# Substitutions in a nanobody against a putative single-stranded DNA binding protein

The target was a putative single-stranded DNA binding protein from Corallinophycidae.

Target sequence: MNICLLTARVIESPKRIFHNNQYLTEFTISFPHLKKKLCCTTVICSGKMSQEAFDLYYLGDYIILEGRLLIKKSPNQKFKLVIKIINLHPAHIFINKW

Starting nanobody, numbered sequentially rather than by an antibody scheme: QVQLVESGGGLVQAGGSLRLSCAASGATSSLKWMTWFRQAPGKEREFVAAVYVSSGYTTYLPSVKGRFTISRDNAKNTVYLQMSSLKPEDTAVYYCGGKEDNGFLDESDFDYWGQGTQVTVSS

The two are predicted to dock like this:
């Protein structure tokens, strides 16, 4: 099973990208890695979630996501974490902010 | 290659203010993050602040939040650290760093470093 659940913050606004004759929505998130440290990574939405992510989420938003972890190799031969979104919700519950 | 040059360090009294600058040159369009770290004598290099270049998103070490402000002048490829309400524990060499990829904001994950600028806060 490859599923993760994160509370994250949007640190770059969603943008549409064209891939395999369809539009995806891509944005960047941050989440706590260790108590005082952050990790940031790219998230990708496809299908019906793609339009919702583009329309409803903005820079600075806190979100709750369910996704699958992907490891991609960049042109410079580094490995990158990418998250493919399964579900996405606003985080409007009381949370510790970062 | 990206080159980073810090300036603006010096001696200041506790409670005072100082602005550090980091001029970036070279292939600066490749950078996704710019950061300030600091290193006090006998200690490891400590994260202070970072800015995400494309969006202007900022993040801070909790102990400096509200006292320090990181900002960026895109036209000059320059990042600033405005430091106020300075304390003796802020005494350190301050380093500017640059990162081309997303990932961790740990010292080891940054691709470029400047040579540092000394900040000394007297009591």
């Amino acid at each position: 099973m490859n599923i993760c659940l994160l509370t994250a913050r949007v640190i770059e606004s969603p943008k549409r990208i064209f891939h395999n004759n369809q539009y995806l929505t891509e944005f960047t998130i941050s989440f706590p890695h260790l108590k005082k440290k952050l990790c940031c990574t790219t998230v990708i939405c496809s299908g019906k979630m793609s339009q919702e992510a583009f329309d409803l989420y903005y820079l600075g938003d806190y979100i709750i996501l369910e996704g699958r972890l992907l490891i991609k190799k960049s042109p410079n031969q580094k490995f990158k974490l990418v998250i493919k979104i399964i579900n996405l919700h606003p985080a409007h519950i009381f949370i510790n902010k970062w | 290659q990206v080159q980073l040059v810090e300036s603006g360090g010096g001696l200041v009294q506790a409670g005072g203010s100082l602005r550090l600058s980091c001029a970036a040159s070279g292939a600066t369009s490749s950078l996704k993050w710019m950061t300030w770290f600091r290193q006090a004598p006998g200690k490891e290099r400590e994260f202070v602040a970072a800015v995400y270049v494309s969006s202007g998103y900022t993040t801070y070490l909790p102990s400096v939040k509200g006292r320090f402000t990181i900002s960026r002048d895109n036209a000059k490829n320059t990042v600033y650290l405005q430091m106020s309400s300075l304390k003796p524990e802020d005494t350190a060499v301050y380093y500017c760093g640059g990162k081309e990829d997303n990932g961790f904001l740990d010292e080891s994950d940054f691709d470029y470093w400047g040579q540092g600028t000394q900040v000394t806060v007297s009591s």

All structures and binding effects described here were computed, not measured.

## CDR2 and CDR3 along the target's strands

The mutant Y57L/N102L/F104P was predicted to bind worse than the starting design, which remained the template (the best design so far). In CDR2, L57 kept the tyrosine's contacts with target R9 and I11 and added target L59. In CDR3, L102 reached target T28, but P104 lost target H33, G103 lost its backbone hydrogen bond to target C40, and D101 lost its salt bridge to target K80. These losses may have outweighed the added packing.

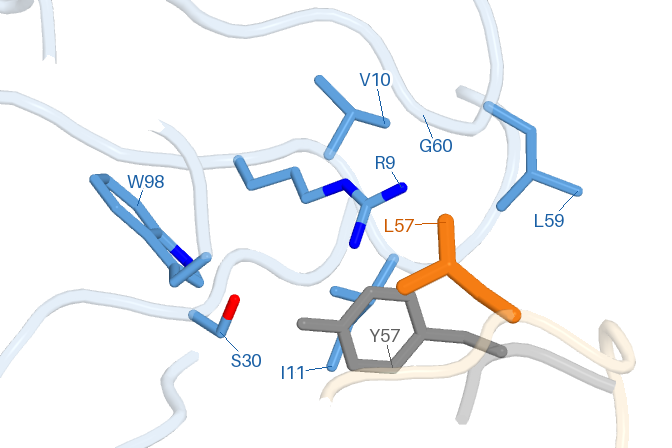
Y57L is shown near target R9, I11 and L59, with the old side chain gray, the new one orange and target residues blue. Throughout, dashed lines are the polar contacts of just the one model drawn; some don't hold up in repeat predictions, and the text doesn't count them.

Y52F/S54G/D111S also came out behind in the prediction. F52 no longer touched target I11, G54 lacked the hydroxyl that had bonded to target E12, and S111 gave up a salt bridge to target K78. The backbone bond from L105 to target L38 disappeared too, with nothing gained in return.

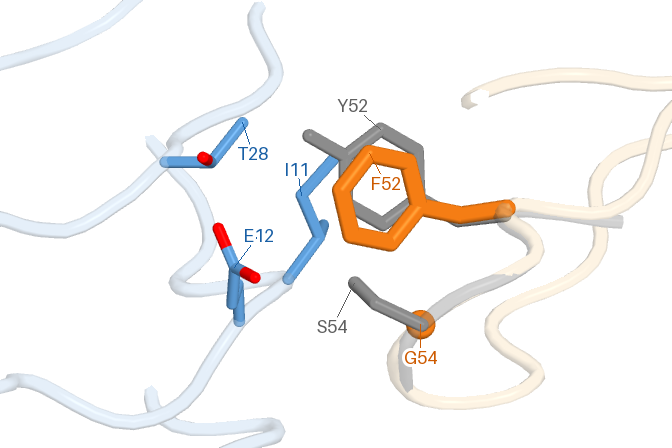
Y52F and S54G are shown with target I11, E12 and T28.

S54T/Y57R/L105M was predicted to diminish binding sharply. No reliable pose emerged, so its contacts could not be read. One possible problem was the positive charge placed where Y57 had rested against target R9.

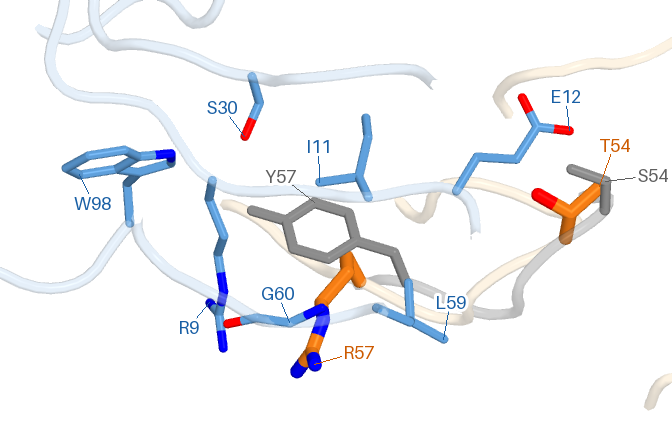
Y57R and S54T are shown with target R9, I11 and E12.

Y52F/G103I/L105F fell far behind in the prediction and could not be placed with confidence. G103 had paired its backbone with that of target C40, a close approach that a branched side chain might obstruct.

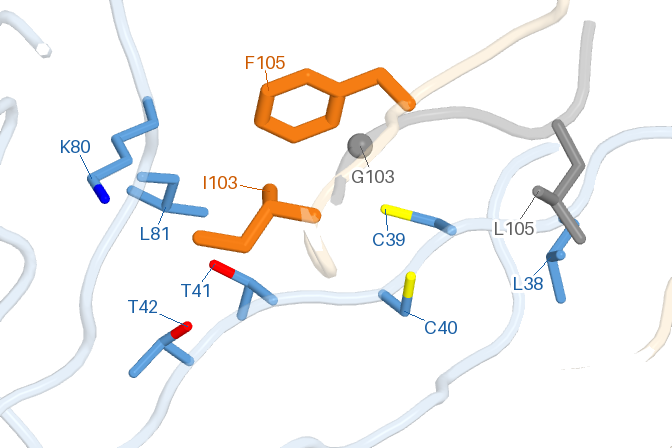
G103I and L105F are shown along target L38, C39 and C40.

S55F/Y57H/F104L was predicted to be strongly deleterious, again leaving the binding geometry uncertain. In the template, S55 had hydrogen-bonded to the backbone of target I11, which a phenyl ring cannot do, though the other substitutions may also have mattered.

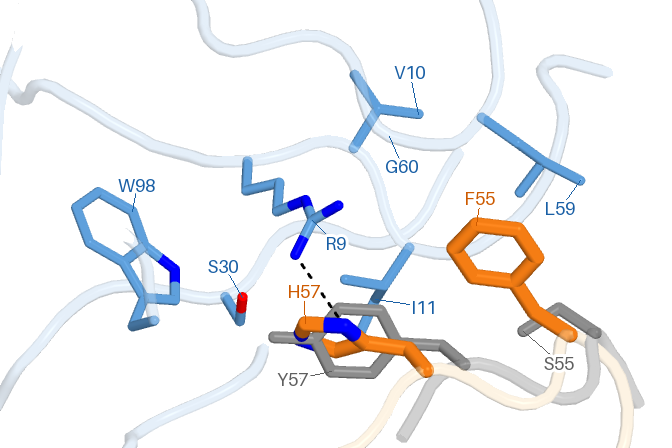
Y57H and S55F are shown near target R9, I11 and L59.

Y57L/N102L was predicted to be neutral and was not kept. The leucines added contacts with target L59, T28 and T41, while the salt bridges to target K78 and K80 disappeared. This mutant differed from the first only in retaining F104, and it preserved the G103 backbone bond, suggesting that proline had been costly in that setting.

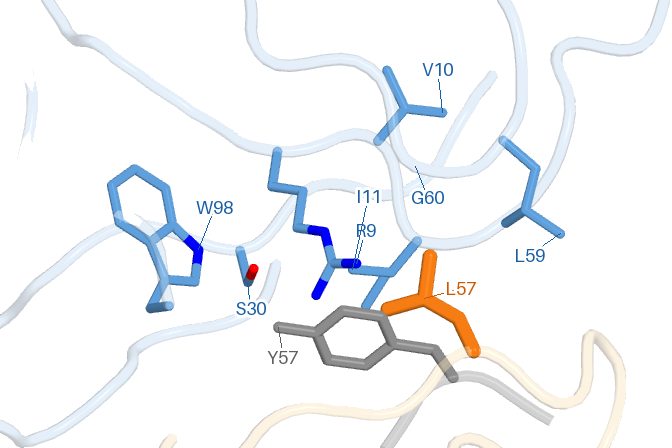
Y57L is shown beside target R9, I11 and L59.

## The surface around target I11, L38 and C40

Y57L/T59M/D106E was predicted to boost binding and became the template. T59 had touched only target L38, whereas the longer, flexible methionine also reached target I11 and W98. L57 again added target L59, and E106 kept the salt bridge to target K37 while gaining a hydrogen bond to target H33. Framework residues F47 and L61 now met target L38 and K36, respectively. Fuller coverage of the hydrophobic surface was a plausible explanation, although no substitution was isolated.

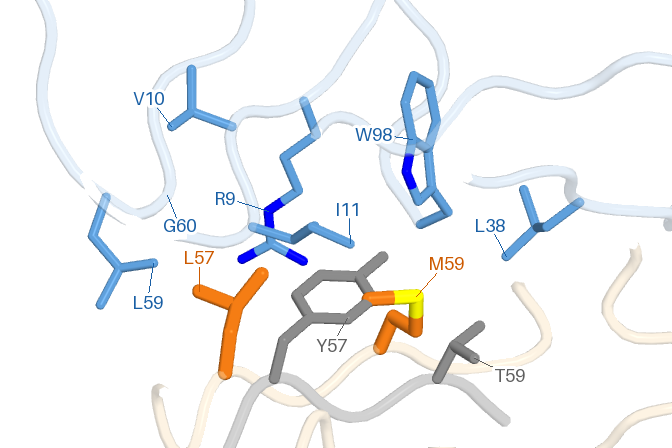
Y57L and T59M are shown with target I11, L38, L59 and W98.

Against this new template, Y52L/G103E/L105D was predicted to bind much worse. It yielded no trustworthy pose. G103 and L105 had bonded to the backbone of target C40 and L38, and burying two carboxylates along that largely nonpolar stretch would probably be expensive.

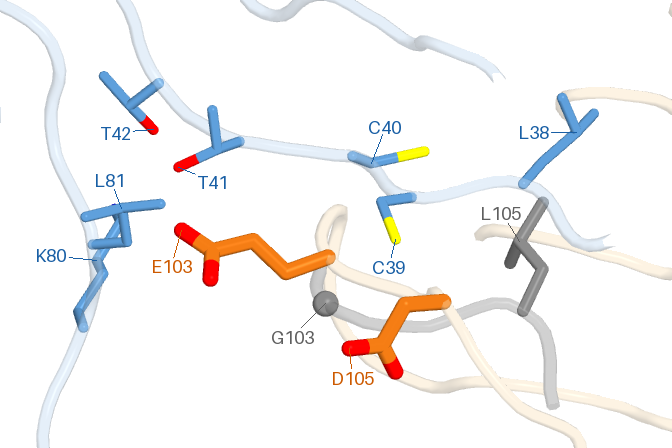
G103E and L105D are shown along target L38, C39 and C40.

W33F/E107P came out far ahead in the prediction, and both substitutions were carried forward. In CDR1, F33 touched target I11 and C40 just as tryptophan had, while position 107 made no lasting target contact before or after. The one new contact, from L105 to target C40, hardly explained so large a gain. The smaller ring may have fitted better, or proline may have stiffened CDR3.

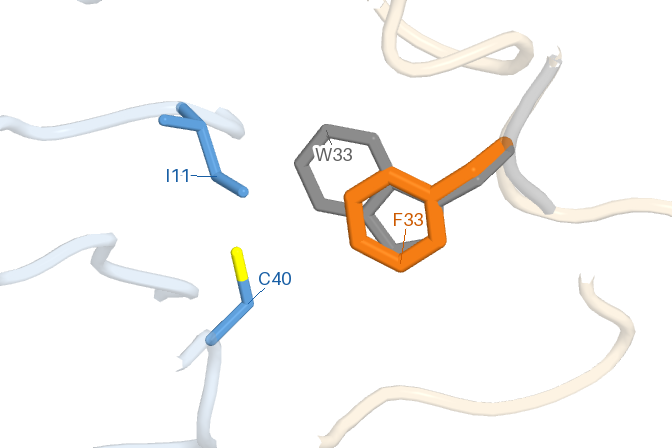
W33F is shown against target I11 and C40.

For M59Q/N102H/F104Y, the prediction was strongly deleterious, and the nanobody had no dependable placement. Glutamine put a polar amide where M59 had lain against target I11, L38 and W98, a likely mismatch that could not be separated from the CDR3 changes.

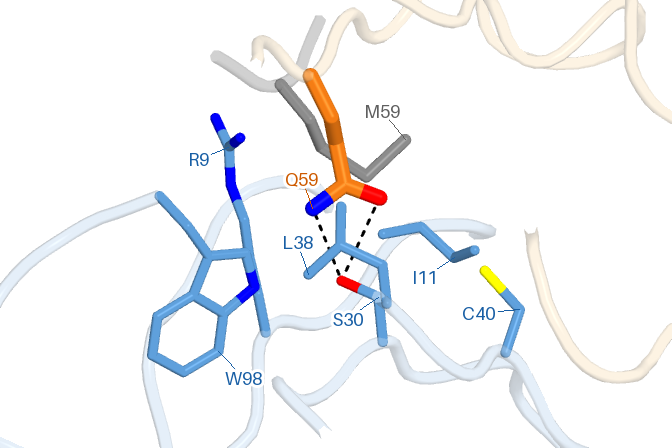
M59Q is shown with target I11, L38 and W98.

F33P/L57V was predicted to diminish binding. P33 lost the ring's contacts with target I11 and C40, and the shorter V57 no longer reached target R9. Binder Y52 and M59 picked up target C40, and K32 formed a salt bridge with target E12, but this apparently did not compensate.

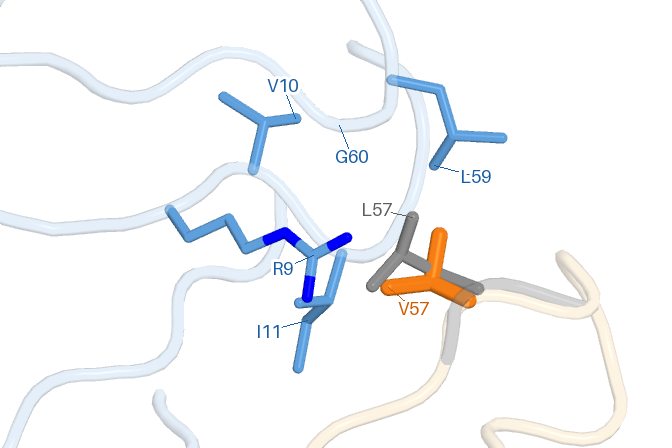
L57V is shown near target R9, I11 and L59.

F104P/E106D came out about level in the prediction, leaving the template unchanged. Both positions lost contact with target H33, although P104 still touched target C39. New salt bridges from D106 to target K37 and from D101 to target K80 may have offset the loss.

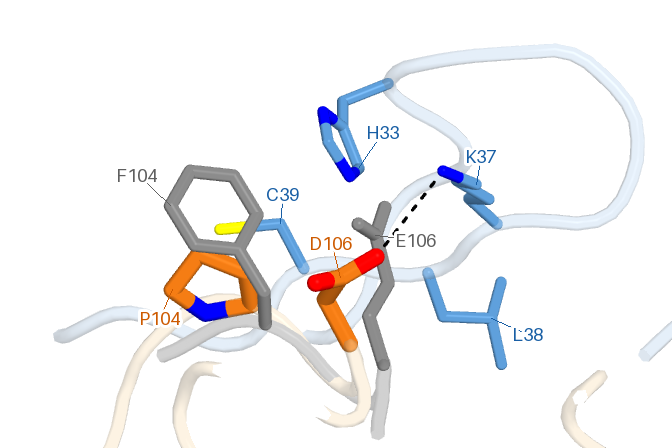
F104P and E106D are shown with target H33, K37 and C39.

L57Y/M59T/N102L was predicted to bind worse. Restoring the original CDR2 residues removed contacts from position 57 to target L59 and from position 59 to target I11 and W98. Binder F33 also lost target I11, and T58 lost its backbone bond to target R9. L102 made firmer contact than asparagine had, so the thinner packing around CDR2 seemed the likelier cause.

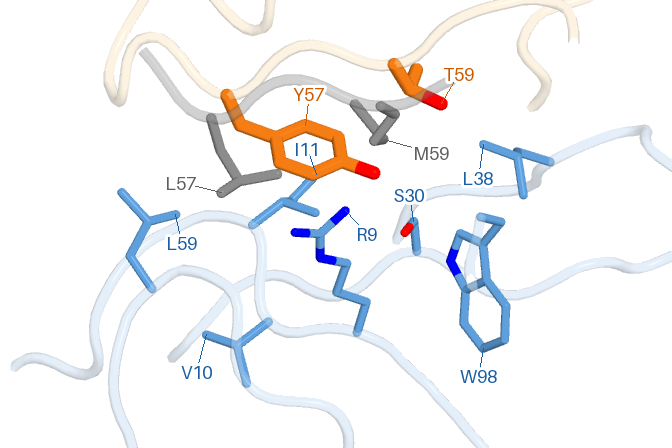
L57Y and M59T are shown with target I11, L38, L59 and W98.

## The edge at target E12 and the CDR3 backbone pairing

S55W/G103K/L105M was predicted to be severely deleterious, with no credible pose to inspect. Bulky side chains replaced S55 and G103, two small residues that had hydrogen-bonded to the target backbone, so crowding was a reasonable suspicion.

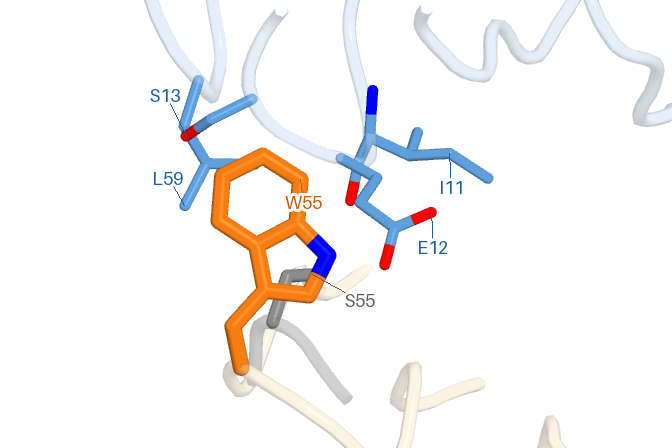
S55W, laid onto the earlier design's pose, is shown with target I11, E12 and L59.

F33M/Y52H/E106D came out far behind in the prediction. M33 only grazed target I11 and C40, whereas H52 kept the tyrosine's contacts. D106 traded the hydrogen bond to target H33 for a salt bridge to target K37, as it had in a neutral mutant. The loss of the ring at position 33 was therefore the leading suspect.

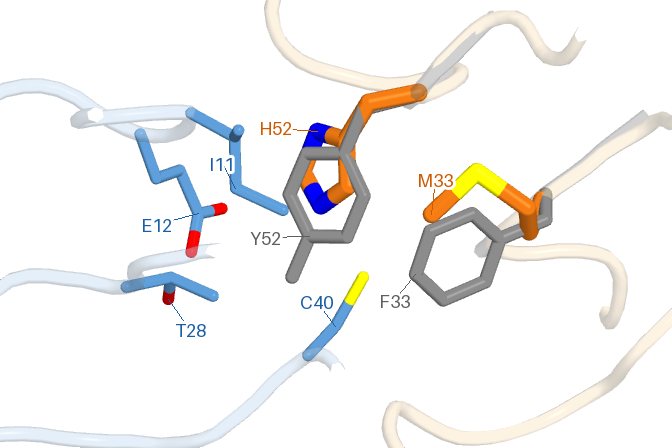
Y52H and F33M are shown with target I11, E12 and C40.

D101R/N102S/L105M was predicted to diminish binding greatly. D101 had made no steady contact in this template, but arginine brought a positive charge close to target K78. S102 only brushed target C40, and M105 kept its backbone bond to target L38 but lost target C40. Repulsion and looser packing may both have contributed.

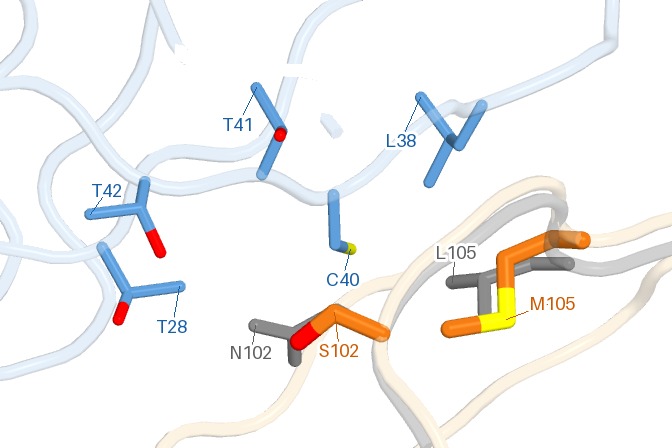
L105M and N102S are shown near target T28, L38 and C40.

The prediction for Y52T/T58S/L105F was neutral, and the template stayed. S58 and F105 preserved their backbone bonds, and F105 covered target L38 and C40 as leucine had. T52 lost target I11 and E106 lost its bond to target H33, perhaps balanced by new polar contacts with target E12, T42 and K80. Phenylalanine was thus tolerated at 105 here, which cast more suspicion on G103I in the earlier mutant containing both.

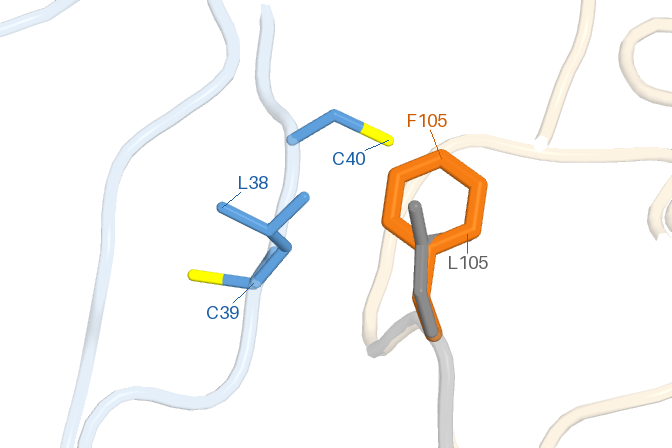
L105F is shown beside target L38, C39 and C40.

L57I/G103A/F104N was predicted to bind far worse. I57 retained the leucine's contacts, but A103 lost the backbone bond to target C40, N104 lost target H33, and S54 lost its bond to target E12. Since losing target H33 had been tolerated in F104P/E106D, even a methyl group at 103 may have been too much.

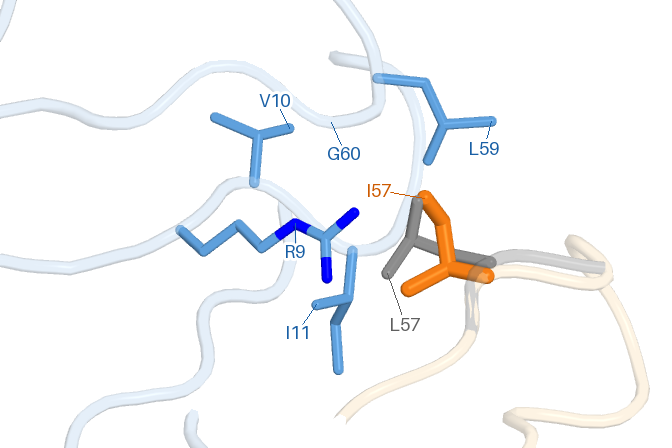
L57I is shown with target R9, I11 and L59.

N102L/F104P/E106D was predicted to be beneficial and became the template. Where N102 had only skimmed the surface, leucine settled against target T28, C40 and T41. P104 kept target C39 but lost target H33, to which D106 hydrogen-bonded, and Y52 gained a bond to target E12. F104P/E106D alone had been neutral on the same template, so the gain pointed to N102L in this setting, probably through better nonpolar packing.

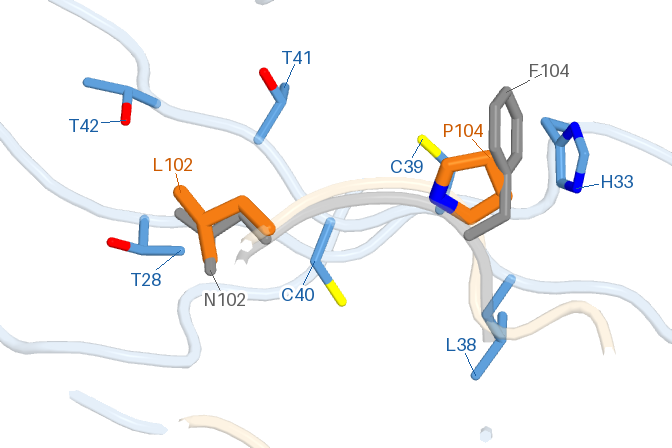
N102L and F104P are shown with target T28, H33, C39, C40 and T41.

## The whole interface

That mutant was the best design overall. It carried W33F/Y57L/T59M/N102L/F104P/E107P, with position 106 back at aspartate, and was predicted to bind far better than the start, in a confidently modelled pose.

Final sequence: QVQLVESGGGLVQAGGSLRLSCAASGATSSLKFMTWFRQAPGKEREFVAAVYVSSGLTMYLPSVKGRFTISRDNAKNTVYLQMSSLKPEDTAVYYCGGKEDLGPLDPSDFDYWGQGTQVTVSS

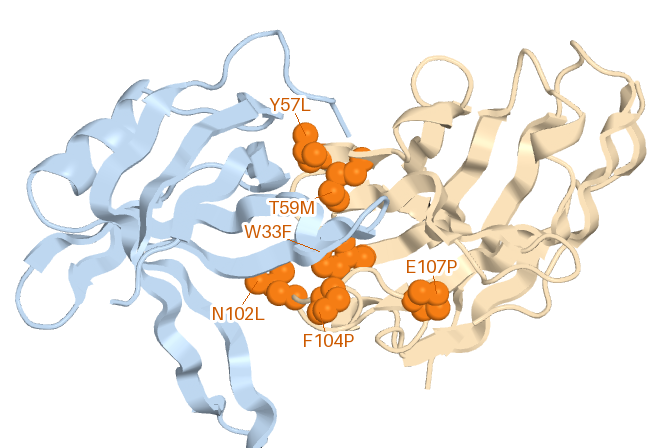
The final complex is shown with the target pale blue, the binder pale orange and side chains that differ from the start as orange spheres.

The predictions favored hydrophobic coverage of target I11, L38, C40 and their neighbours, with phenylalanine at binder position 33, leucine at 57, methionine at 59, and leucine or phenylalanine at 105. Leucine at 102 helped once those were in place. They also favored backbone hydrogen bonds from G103, L105 and T58 to target C40, L38 and R9, respectively, and small serines at 54 and 55 to bond with target E12 and the I11 backbone. Position 106 accepted either acidic residue near target H33 and K37, while tolerance of proline at 104 depended on context. P107 accompanied a large predicted gain but was never separated from F33.

The predictions disfavored replacing G103, adding bulk at 55, removing the ring at 33, putting polar residues at 59, and placing positive charge near target R9 or K78. Methionine and aspartate at 105 also appeared only in mutants predicted to bind far worse. All these substitutions came in combinations, so each warning remains an inference.